Designing a nanobody against the anti-sigma F factor antagonist

An aspartate sits on a loop just past a helix, the lone acidic residue in a site rich in basic and nonpolar side chains. It belongs to our target, the anti-sigma F factor antagonist of Bacillota. The binder is a nanobody of 120 residues.

Target sequence: MTPEIEVLDSTLVARLQGELDMKVTDSMRSALDQALDTSGAKHLLFDLRQVSFIDSSGLGVILGRYRRIVDKGGRLGFVNVEPPVRRVLELSGVLRISTEFQDEHQAVAELARGGLA

Starting nanobody: QVQLQESGGGLVQAGGSLRLSCAASGSLSDVMRIDWDRQAPGKQRELVATITRNGYTKYADSVKGRFTISRDNAKNTVYLQMNSLKPEDTAVYYCNALVFDEDGDFDLYWGQGTQVTVSS

A model of the two together, with the target as the first chain:
């Protein structure tokens, strides 16, 4: 898997594809870490439009990257989540510590404002 | 495991002040983030203020300039100083703590809440 990564207004936007499981965790982690290291992005936004499946190992990569930014007030966001993947995010409790947005543009704009409301 | 206990709520007249406390049973050094949320009758719970382990703070627009979140690691306590209170601030206030374990999993701990009532 080769995630498409773009930094917009201090938000790292990662567009993931396929099945997020043990087969891709090493490459996904490496790509995200390198992008965070070089950009210094404050927030994380995952676009899951092309993600059909996620398990605990795939989710662990996402949460591990969130852990890197939370101390500096970074936020975790998701867009374009399909129902099966949404159920995993709900059952794991991730949606209680993150924000789901309607689309990428709205998400980046809201995260750039830095407000809670 | 972290246990949280809120205190400092009560009845206050509009324009008054209250200081809420969120005392933790364990060290706050392992807690990545503490939030104050509030829930008014018939409304959804909303985030009010955030403080992170490294001291970053953020506030809801409705309370910005009136509320101040702070932490005292020696006392394992996070405070919410609420000034210029309005009837609209009436709610049950909850603190919650975000903790990550070594495996990358997270736990979110909640207090029981403390009632704040602002009369006109």
């Amino acid at each position: 898997m080769t995630p498409e990564i773009e930094v917009l207004d201090s938000t790292l936007v990662a567009r993931l594809q396929g099945e997020l499981d043990m087969k891709v965790t090493d490459s996904m982690r490496s790509a995200l870490d390198q992008a965070l290291d070089t950009s210094g992005a404050k927030h994380l936004l995952f676009d899951l439009r092309q993600v059909s499946f996620i398990d605990s190992s795939g989710l662990g990569v996402i949460l591990g990257r969130y852990r890197r930014i939370v101390d500096k007030g970074g936020r975790l966001g998701f867009v374009n989540v399909e129902p099966p993947v949404r159920r995993v995010l709900e059952l794991s409790g991730v949606l209680r510590i993150s924000t789901e947005f309607q689309d990428e543009h709205q998400a980046v704009a809201e995260l750039a404002r830095g407000g809670l409301a | 495991q972290v246990q949280l206990q809120e205190s400092g709520g009560g009845l206050v007249q509009a324009g008054g002040s209250l200081r809420l406390s969120c005392a933790a049973s364990g060290s706050l050094s392992d807690v990545m983030r503490i939030d104050w949320d509030r829930q008014a009758p018939g409304k959804q719970r909303e985030l009010v203020a955030t403080i992170t382990r490294n001291g970053y703070t953020k506030y809801a627009d409705s309370v910005k300039g009136r509320f101040t979140i702070s932490r005292d690691n020696a006392k394992n306590t996070v405070y919410l100083q609420m000034n210029s209170l309005k009837p609209e601030d009436t709610a049950v206030y909850y603190c919650n703590a975000l903790v990550f374990d070594e495996d990358g999993d997270f736990d979110l701990y909640w207090g029981q809440g403390t009632q704040v009532t602002v009369s006109s």

That aspartate is target Asp71, and the nanobody's second binding loop, CDR2, gathers around it. CDR1 meets target Val70, while CDR3 covers target Leu63, Tyr66, Arg67 and Ile97. Numbering is sequential along each chain and follows no antibody scheme.

All structures here are computer models, and all binding effects are predicted from them rather than measured. Each candidate makes substitutions in the baseline, the best nanobody so far.

Problem: Thr52 to Ser, in CDR2, would impair recognition of the target. True?

Solution: Not true; predicted recognition improves, and Ser52 enters the baseline. Both residues rest against target Asp71 and hydrogen-bond to its backbone, so the contacts do not explain why dropping a methyl group helps.

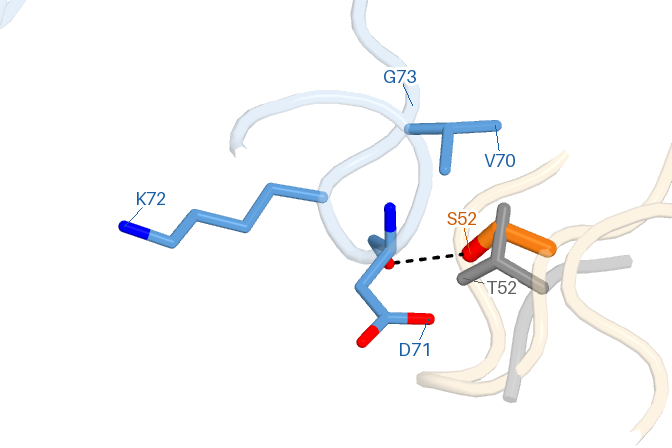
Thr52 to Ser near target Val70 and Asp71, with the old side chain gray, the new one orange and target residues blue. In every panel, a dashed line is a polar contact in that particular model; the description keeps to bonds found in a majority of the models.

Problem: Would Arg33 to Lys in CDR1, with Lys58 to Arg in CDR2, make a stronger or weaker candidate?

Solution: Much stronger, the models suggest, and both are kept. Binder position 33 gives up its hydrogen bonds but still touches target Val70, and its charge no longer lies close to target Arg75. Binder Arg58 gains a hydrogen bond to the backbone of target Gly73, though it lies against the like-charged target Arg75. Either substitution could supply the gain.

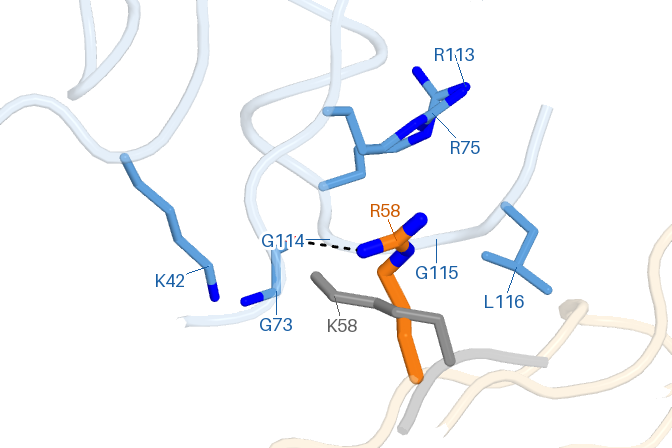
Lys58 to Arg among target Lys42, Gly73, Arg75 and Leu116.

Problem: Would a candidate with Ser52 to Asn and, in CDR3, Phe100 to Thr outcompete the baseline?

Solution: No, it is predicted to lose badly, and it docks differently. Binder Asn52 loses the hydrogen bond to target Asp71. Binder Thr100 reaches target Leu63 and makes a backbone hydrogen bond to target Arg67, but the ring that lay against target Tyr66 is gone. Both losses may matter.

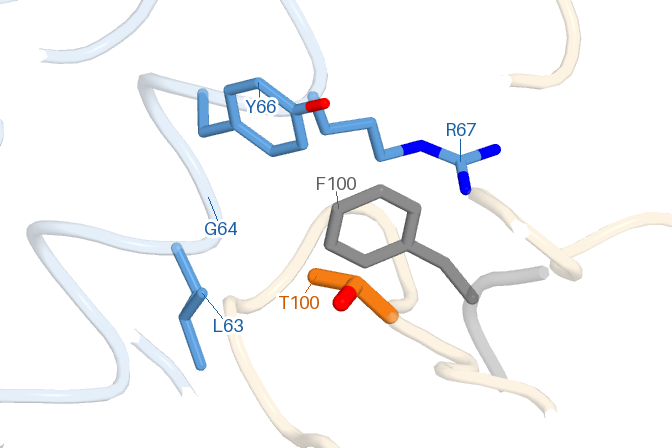
Phe100 to Thr beside target Leu63, Tyr66 and Arg67.

Problem: How does binding shift, if at all, with Asn54 to Gly and Tyr56 to Trp in CDR2, plus Leu98 to Arg and Phe100 to Leu in CDR3?

Solution: Predicted binding shifts sharply downward, and no reliable complex emerges. In the baseline, the CDR2 pair touches the target's Asp71 to Gly73 loop, and the CDR3 pair touches target Tyr66. Putting a charge into that nonpolar contact could be costly, but no single cause is isolated.

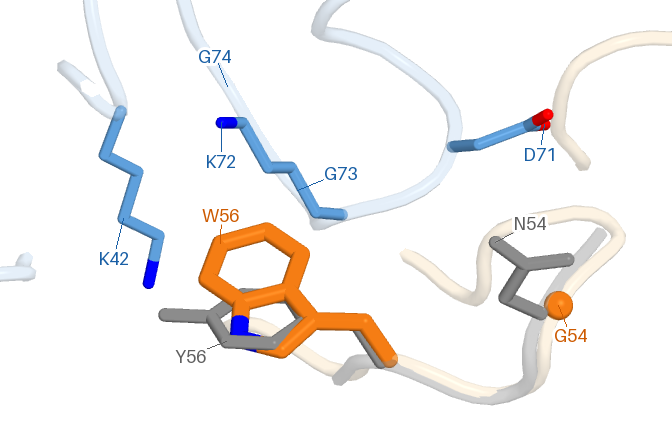
Tyr56 to Trp and Asn54 to Gly, laid onto the baseline's pose near target Asp71, Lys72 and Gly73.

Problem: Up, down or flat: binding after Met32 to Asn, in CDR1?

Solution: Up, by prediction, and Asn32 is carried forward. It keeps methionine's contact with target Val70, and its amide adds a hydrogen bond to target Asp71, a likely source of the gain. Binder Asn54 also gains a backbone bond to that aspartate, and binder Phe100 now reaches target Val70.

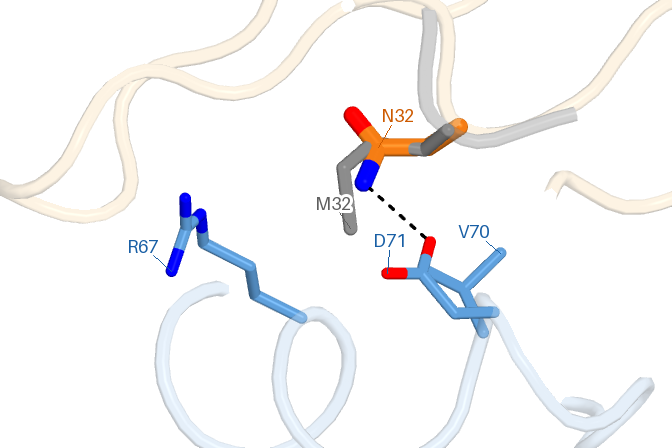
Met32 to Asn beside target Arg67, Val70 and Asp71.

Problem: Is Ser52 to Ala harmful or helpful?

Solution: Neither, in the models, so serine stays. Alanine lacks the hydroxyl that bonds to target Asp71 and only grazes the loop. New contacts may compensate, as binder Asn54 meets target Lys72 and binder Tyr56 meets target Lys42.

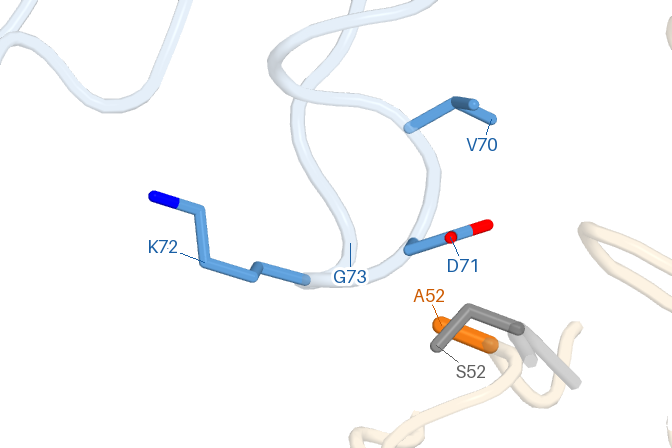
Ser52 to Ala facing target Val70 through Gly73.

Problem: Asp101 to Tyr with Leu108 to Phe, both in CDR3, would impair recognition. True?

Solution: True, predicted recognition is impaired. Binder position 101 keeps its backbone hydrogen bond to target Arg67 but sheds a negative charge. Binder position 108 holds on to target Ile97 but loses target Arg96. This candidate cannot separate the two effects.

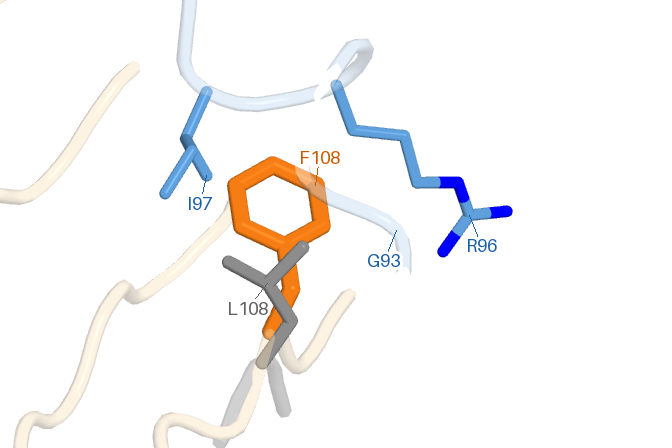
Leu108 to Phe beside target Gly93, Arg96 and Ile97.

Problem: Would Tyr56 to Phe, with the CDR3 substitutions Glu102 to Asp, Gly104 to Leu and Phe106 to Tyr, make a stronger or weaker candidate?

Solution: Weaker, as modelled. Binder Tyr106 hydrogen-bonds to the backbone of target Ser92 and Gly93 but no longer nestles against target Gly93 and Val94, perhaps a poor trade in a nonpolar patch. The backbone bond to target Arg67 passes from binder Asp101 to Asp102. Binder Phe56 keeps tyrosine's contacts, and binder Leu104 hardly reaches the target.

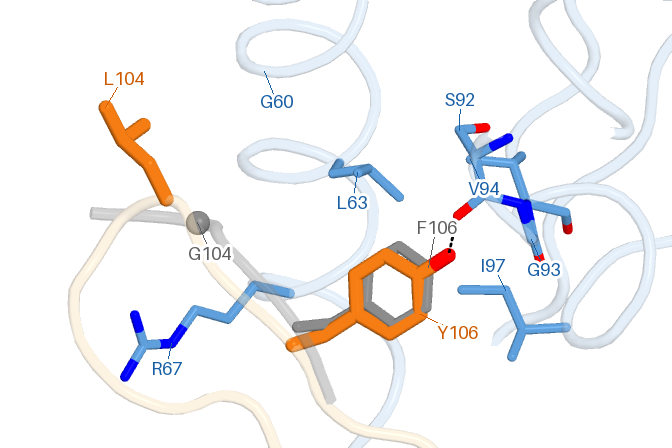
Phe106 to Tyr and Gly104 to Leu near target Gly60, Leu63, Ser92 and Gly93.

Problem: Would Asn54 to Gly alone outcompete the baseline?

Solution: Plausibly not; they are predicted to be evenly matched, and the baseline stands. Side-chain contact with target Asp71 disappears, but the hydrogen bond between the two backbones survives, which suggests that this side chain is dispensable.

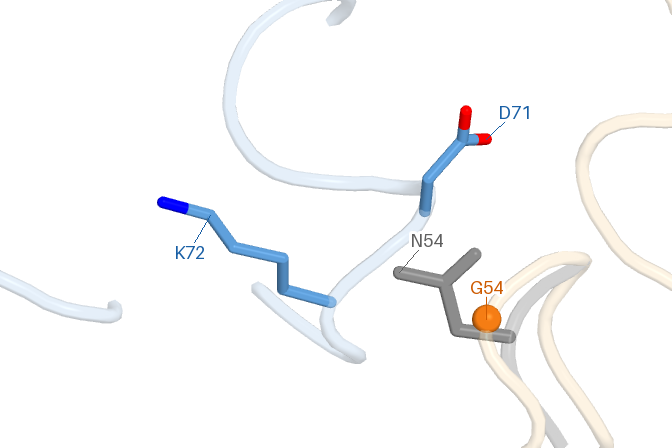
Asn54 to Gly beside target Asp71 and Lys72.

Problem: Can you tell how binding shifts, if at all, with Phe100 to Tyr?

Solution: Computed binding shifts downward. The ring still lies against target Tyr66 and Arg67 and gains a hydrogen bond to the backbone of target Leu63, but it leaves target Val70. A hydroxyl must shed water to enter an interface, and the new bond may not repay that cost and the lost packing.

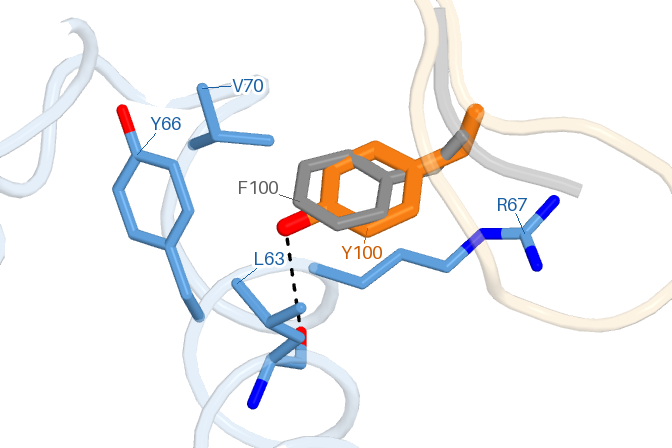
Phe100 to Tyr among target Leu63, Tyr66, Arg67 and Val70.

Problem: Up, down or flat: binding after Leu98 to Trp?

Solution: Far down, by prediction, with no trustworthy docking. The binder's leucine fits against target Tyr66 and Ile97. Tryptophan is also hydrophobic, so its much greater bulk is the likely trouble.

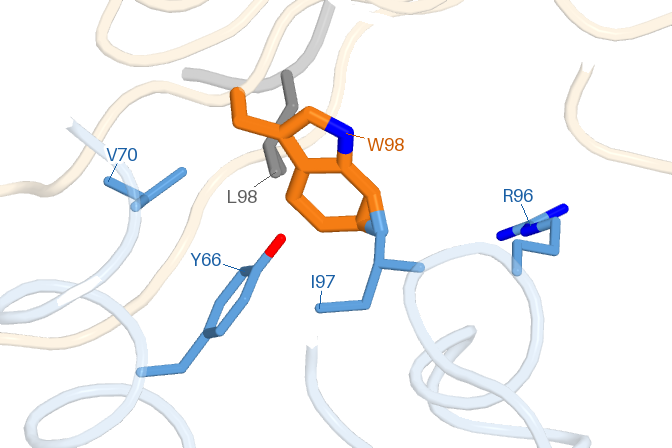
Leu98 to Trp near target Tyr66, Val70 and Ile97.

Problem: Is Tyr56 to Gln with Phe100 to His harmful or helpful?

Solution: Very harmful, according to the models, which cannot place this candidate with confidence. Binder Tyr56 normally covers target Lys72 and Gly73, and binder Phe100 covers target Tyr66, Arg67 and Val70. Smaller, more polar replacements may weaken that packing, though the share of each is unknown.

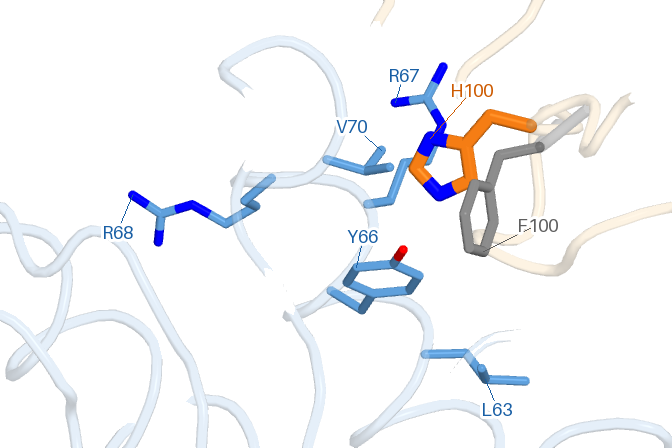
Phe100 to His, laid onto the baseline's pose near target Tyr66, Arg67 and Val70.

Problem: Ser29 to Asp in CDR1, Asn54 to Gly in CDR2, and Gly104 to Asp and Asp107 to Thr in CDR3 would together impair recognition. True?

Solution: Not true; recognition is expected to improve, and all four join the baseline. Where glycine only brushes the helix, binder Asp104 touches target Gly64 and forms a salt bridge with target Arg67. That is a plausible explanation, though not an isolated one. Binder Gly54 retains the backbone bond, and binder positions 29 and 107 make no lasting contact before or after.

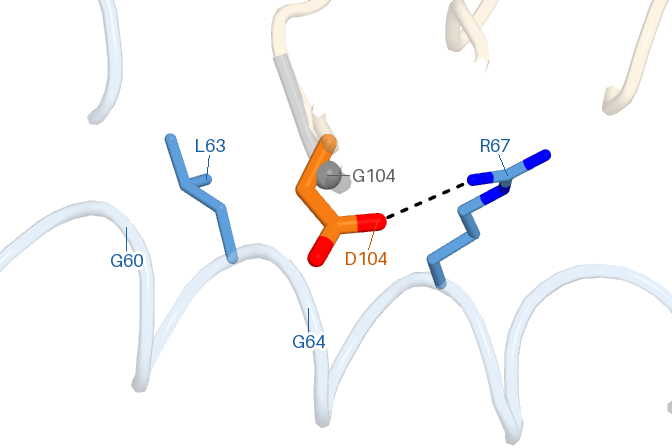
Gly104 to Asp beside target Leu63, Gly64 and Arg67.

Problem: Would Tyr56 to Asp make a stronger or weaker candidate?

Solution: Neither; it is modelled as equivalent, and tyrosine stays. Aspartate loses contact with target Lys72, keeps target Gly73 and forms a salt bridge with target Lys42. Charge pairing may offset the lost ring, helped by a hydrogen bond from binder Arg58 to target Gly73.

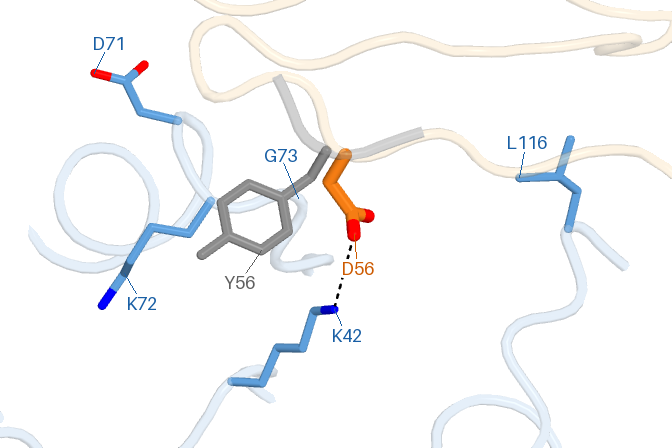
Tyr56 to Asp near target Lys42, Lys72 and Gly73.

Problem: Would a candidate with Arg53 to His in CDR2, plus Gly54 to Ser, Tyr56 to Asp and Asp104 to Tyr, outcompete the baseline?

Solution: No, it is expected to lose by a wide margin, and its placement is uncertain. It removes the binder's half of two salt bridges, Arg53 with target Asp71 and Asp104 with target Arg67. These losses are likelier causes than Tyr56 to Asp, which is tolerated alone.

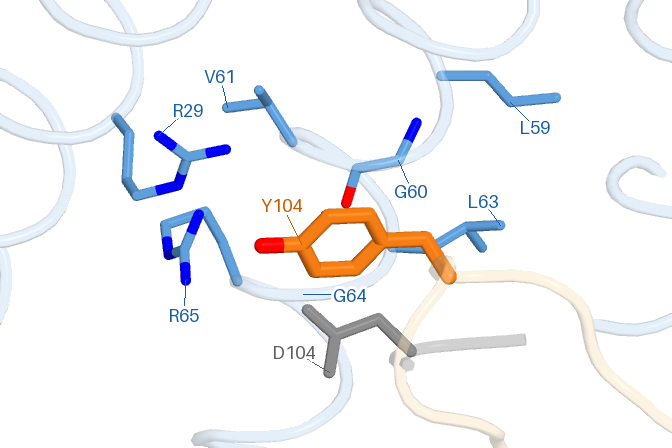
Asp104 to Tyr, laid onto the baseline's pose near target Gly60, Leu63 and Gly64.

Problem: How does binding shift, if at all, with Val31 to Ile, in CDR1?

Solution: Predicted binding does not appreciably shift, so valine stays. Neither side chain makes steady contact with the target. A salt bridge from binder framework Asp61 to target Arg113 drops out at no evident cost.

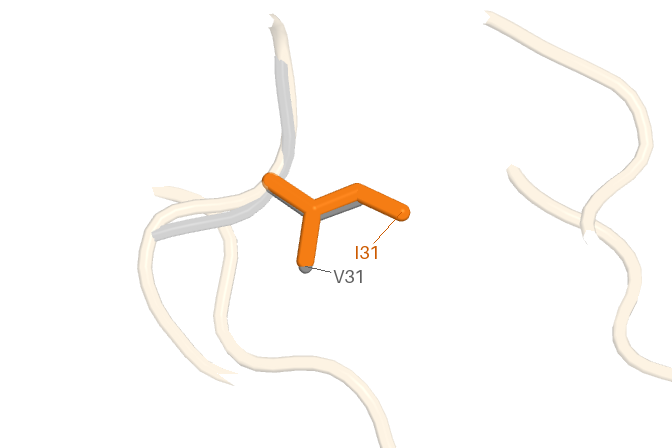
Val31 to Ile, with no target residue close enough to draw.

Problem: Up, down or flat: binding after Leu108 to Phe alone?

Solution: Steeply down, in the prediction. As before, contact with target Ile97 remains while target Arg96 is lost, and now no other substitution shares the blame. Branched leucine probably fits this spot better than a larger, flat ring.

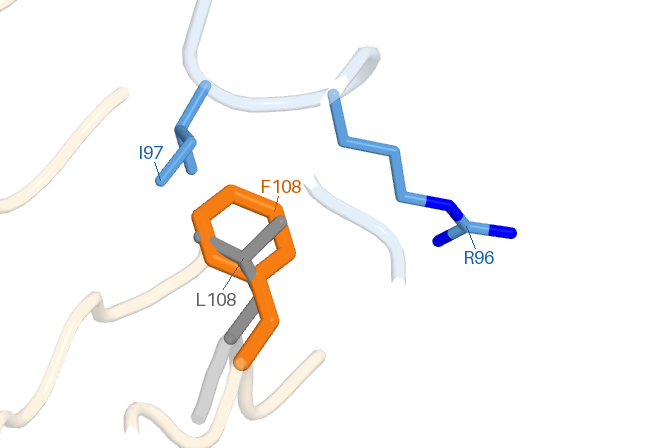
Leu108 to Phe against target Arg96 and Ile97.

Problem: Is combining Gly54 to Ile, Arg58 to Val, Phe100 to Leu and Phe106 to Tyr harmful or helpful?

Solution: Strongly harmful, as computed. Binder Ile54 and Asn32 lose their hydrogen bonds to target Asp71, binder Leu100 loses target Leu63 and Val70, and binder Tyr106 keeps only target Leu63. Binder Val58 and its neighbors gain contacts at target Leu116, apparently too little to repay such widespread losses.

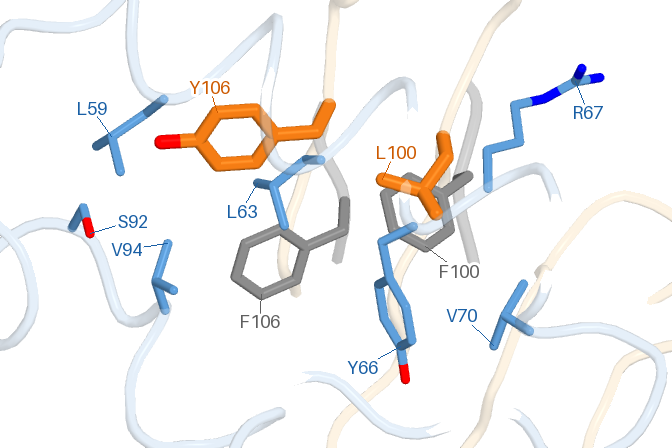
Phe100 to Leu and Phe106 to Tyr near target Leu63, Tyr66, Arg67 and Val94.

The best design is the thirteenth candidate, predicted to bind far better than the start. It carries Ser29 to Asp, Met32 to Asn, Arg33 to Lys, Thr52 to Ser, Asn54 to Gly, Lys58 to Arg, Gly104 to Asp and Asp107 to Thr.

Final nanobody: QVQLQESGGGLVQAGGSLRLSCAASGSLDDVNKIDWDRQAPGKQRELVATISRGGYTRYADSVKGRFTISRDNAKNTVYLQMNSLKPEDTAVYYCNALVFDEDDDFTLYWGQGTQVTVSS

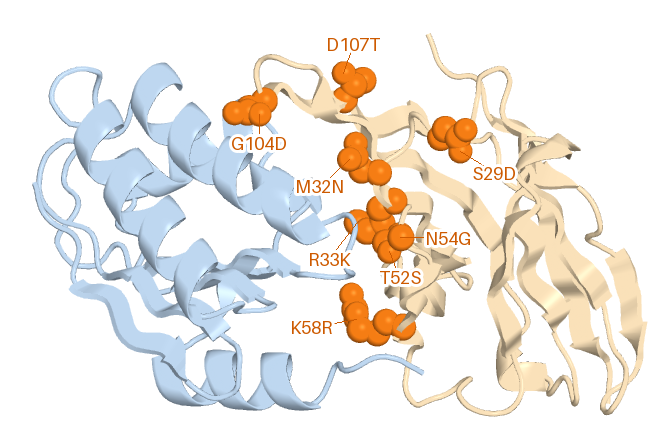
The final complex, with the target pale blue, the binder pale orange and side chains that differ from the start as orange spheres.

What does this target want from a binder? Around target Asp71, the predictions favor a polar rim, with binder Asn32 and Ser52 offering hydrogen bonds and binder Arg53 the opposite charge. Alanine also serves at binder position 52, glycine or asparagine at 54, and tyrosine or aspartate at 56. Binder Lys33 and Arg58 are favored as a pair. Target Arg67 is best met by acidic residues, binder Glu102 and Asp104, although neither is tested alone.

Across target Leu63, Tyr66, Val70, Val94 and Ile97, the predictions favor closely fitted nonpolar side chains from CDR3: leucine at binder positions 98 and 108, and phenylalanine at 100 and 106. They argue against swapping those leucines for bulky rings or adding a hydroxyl at 100. Candidates with smaller residues at 100 or tyrosine at 106 also fare poorly, though always alongside other substitutions. On this patch, the models favor preserving the packing over trading it for a hydrogen bond.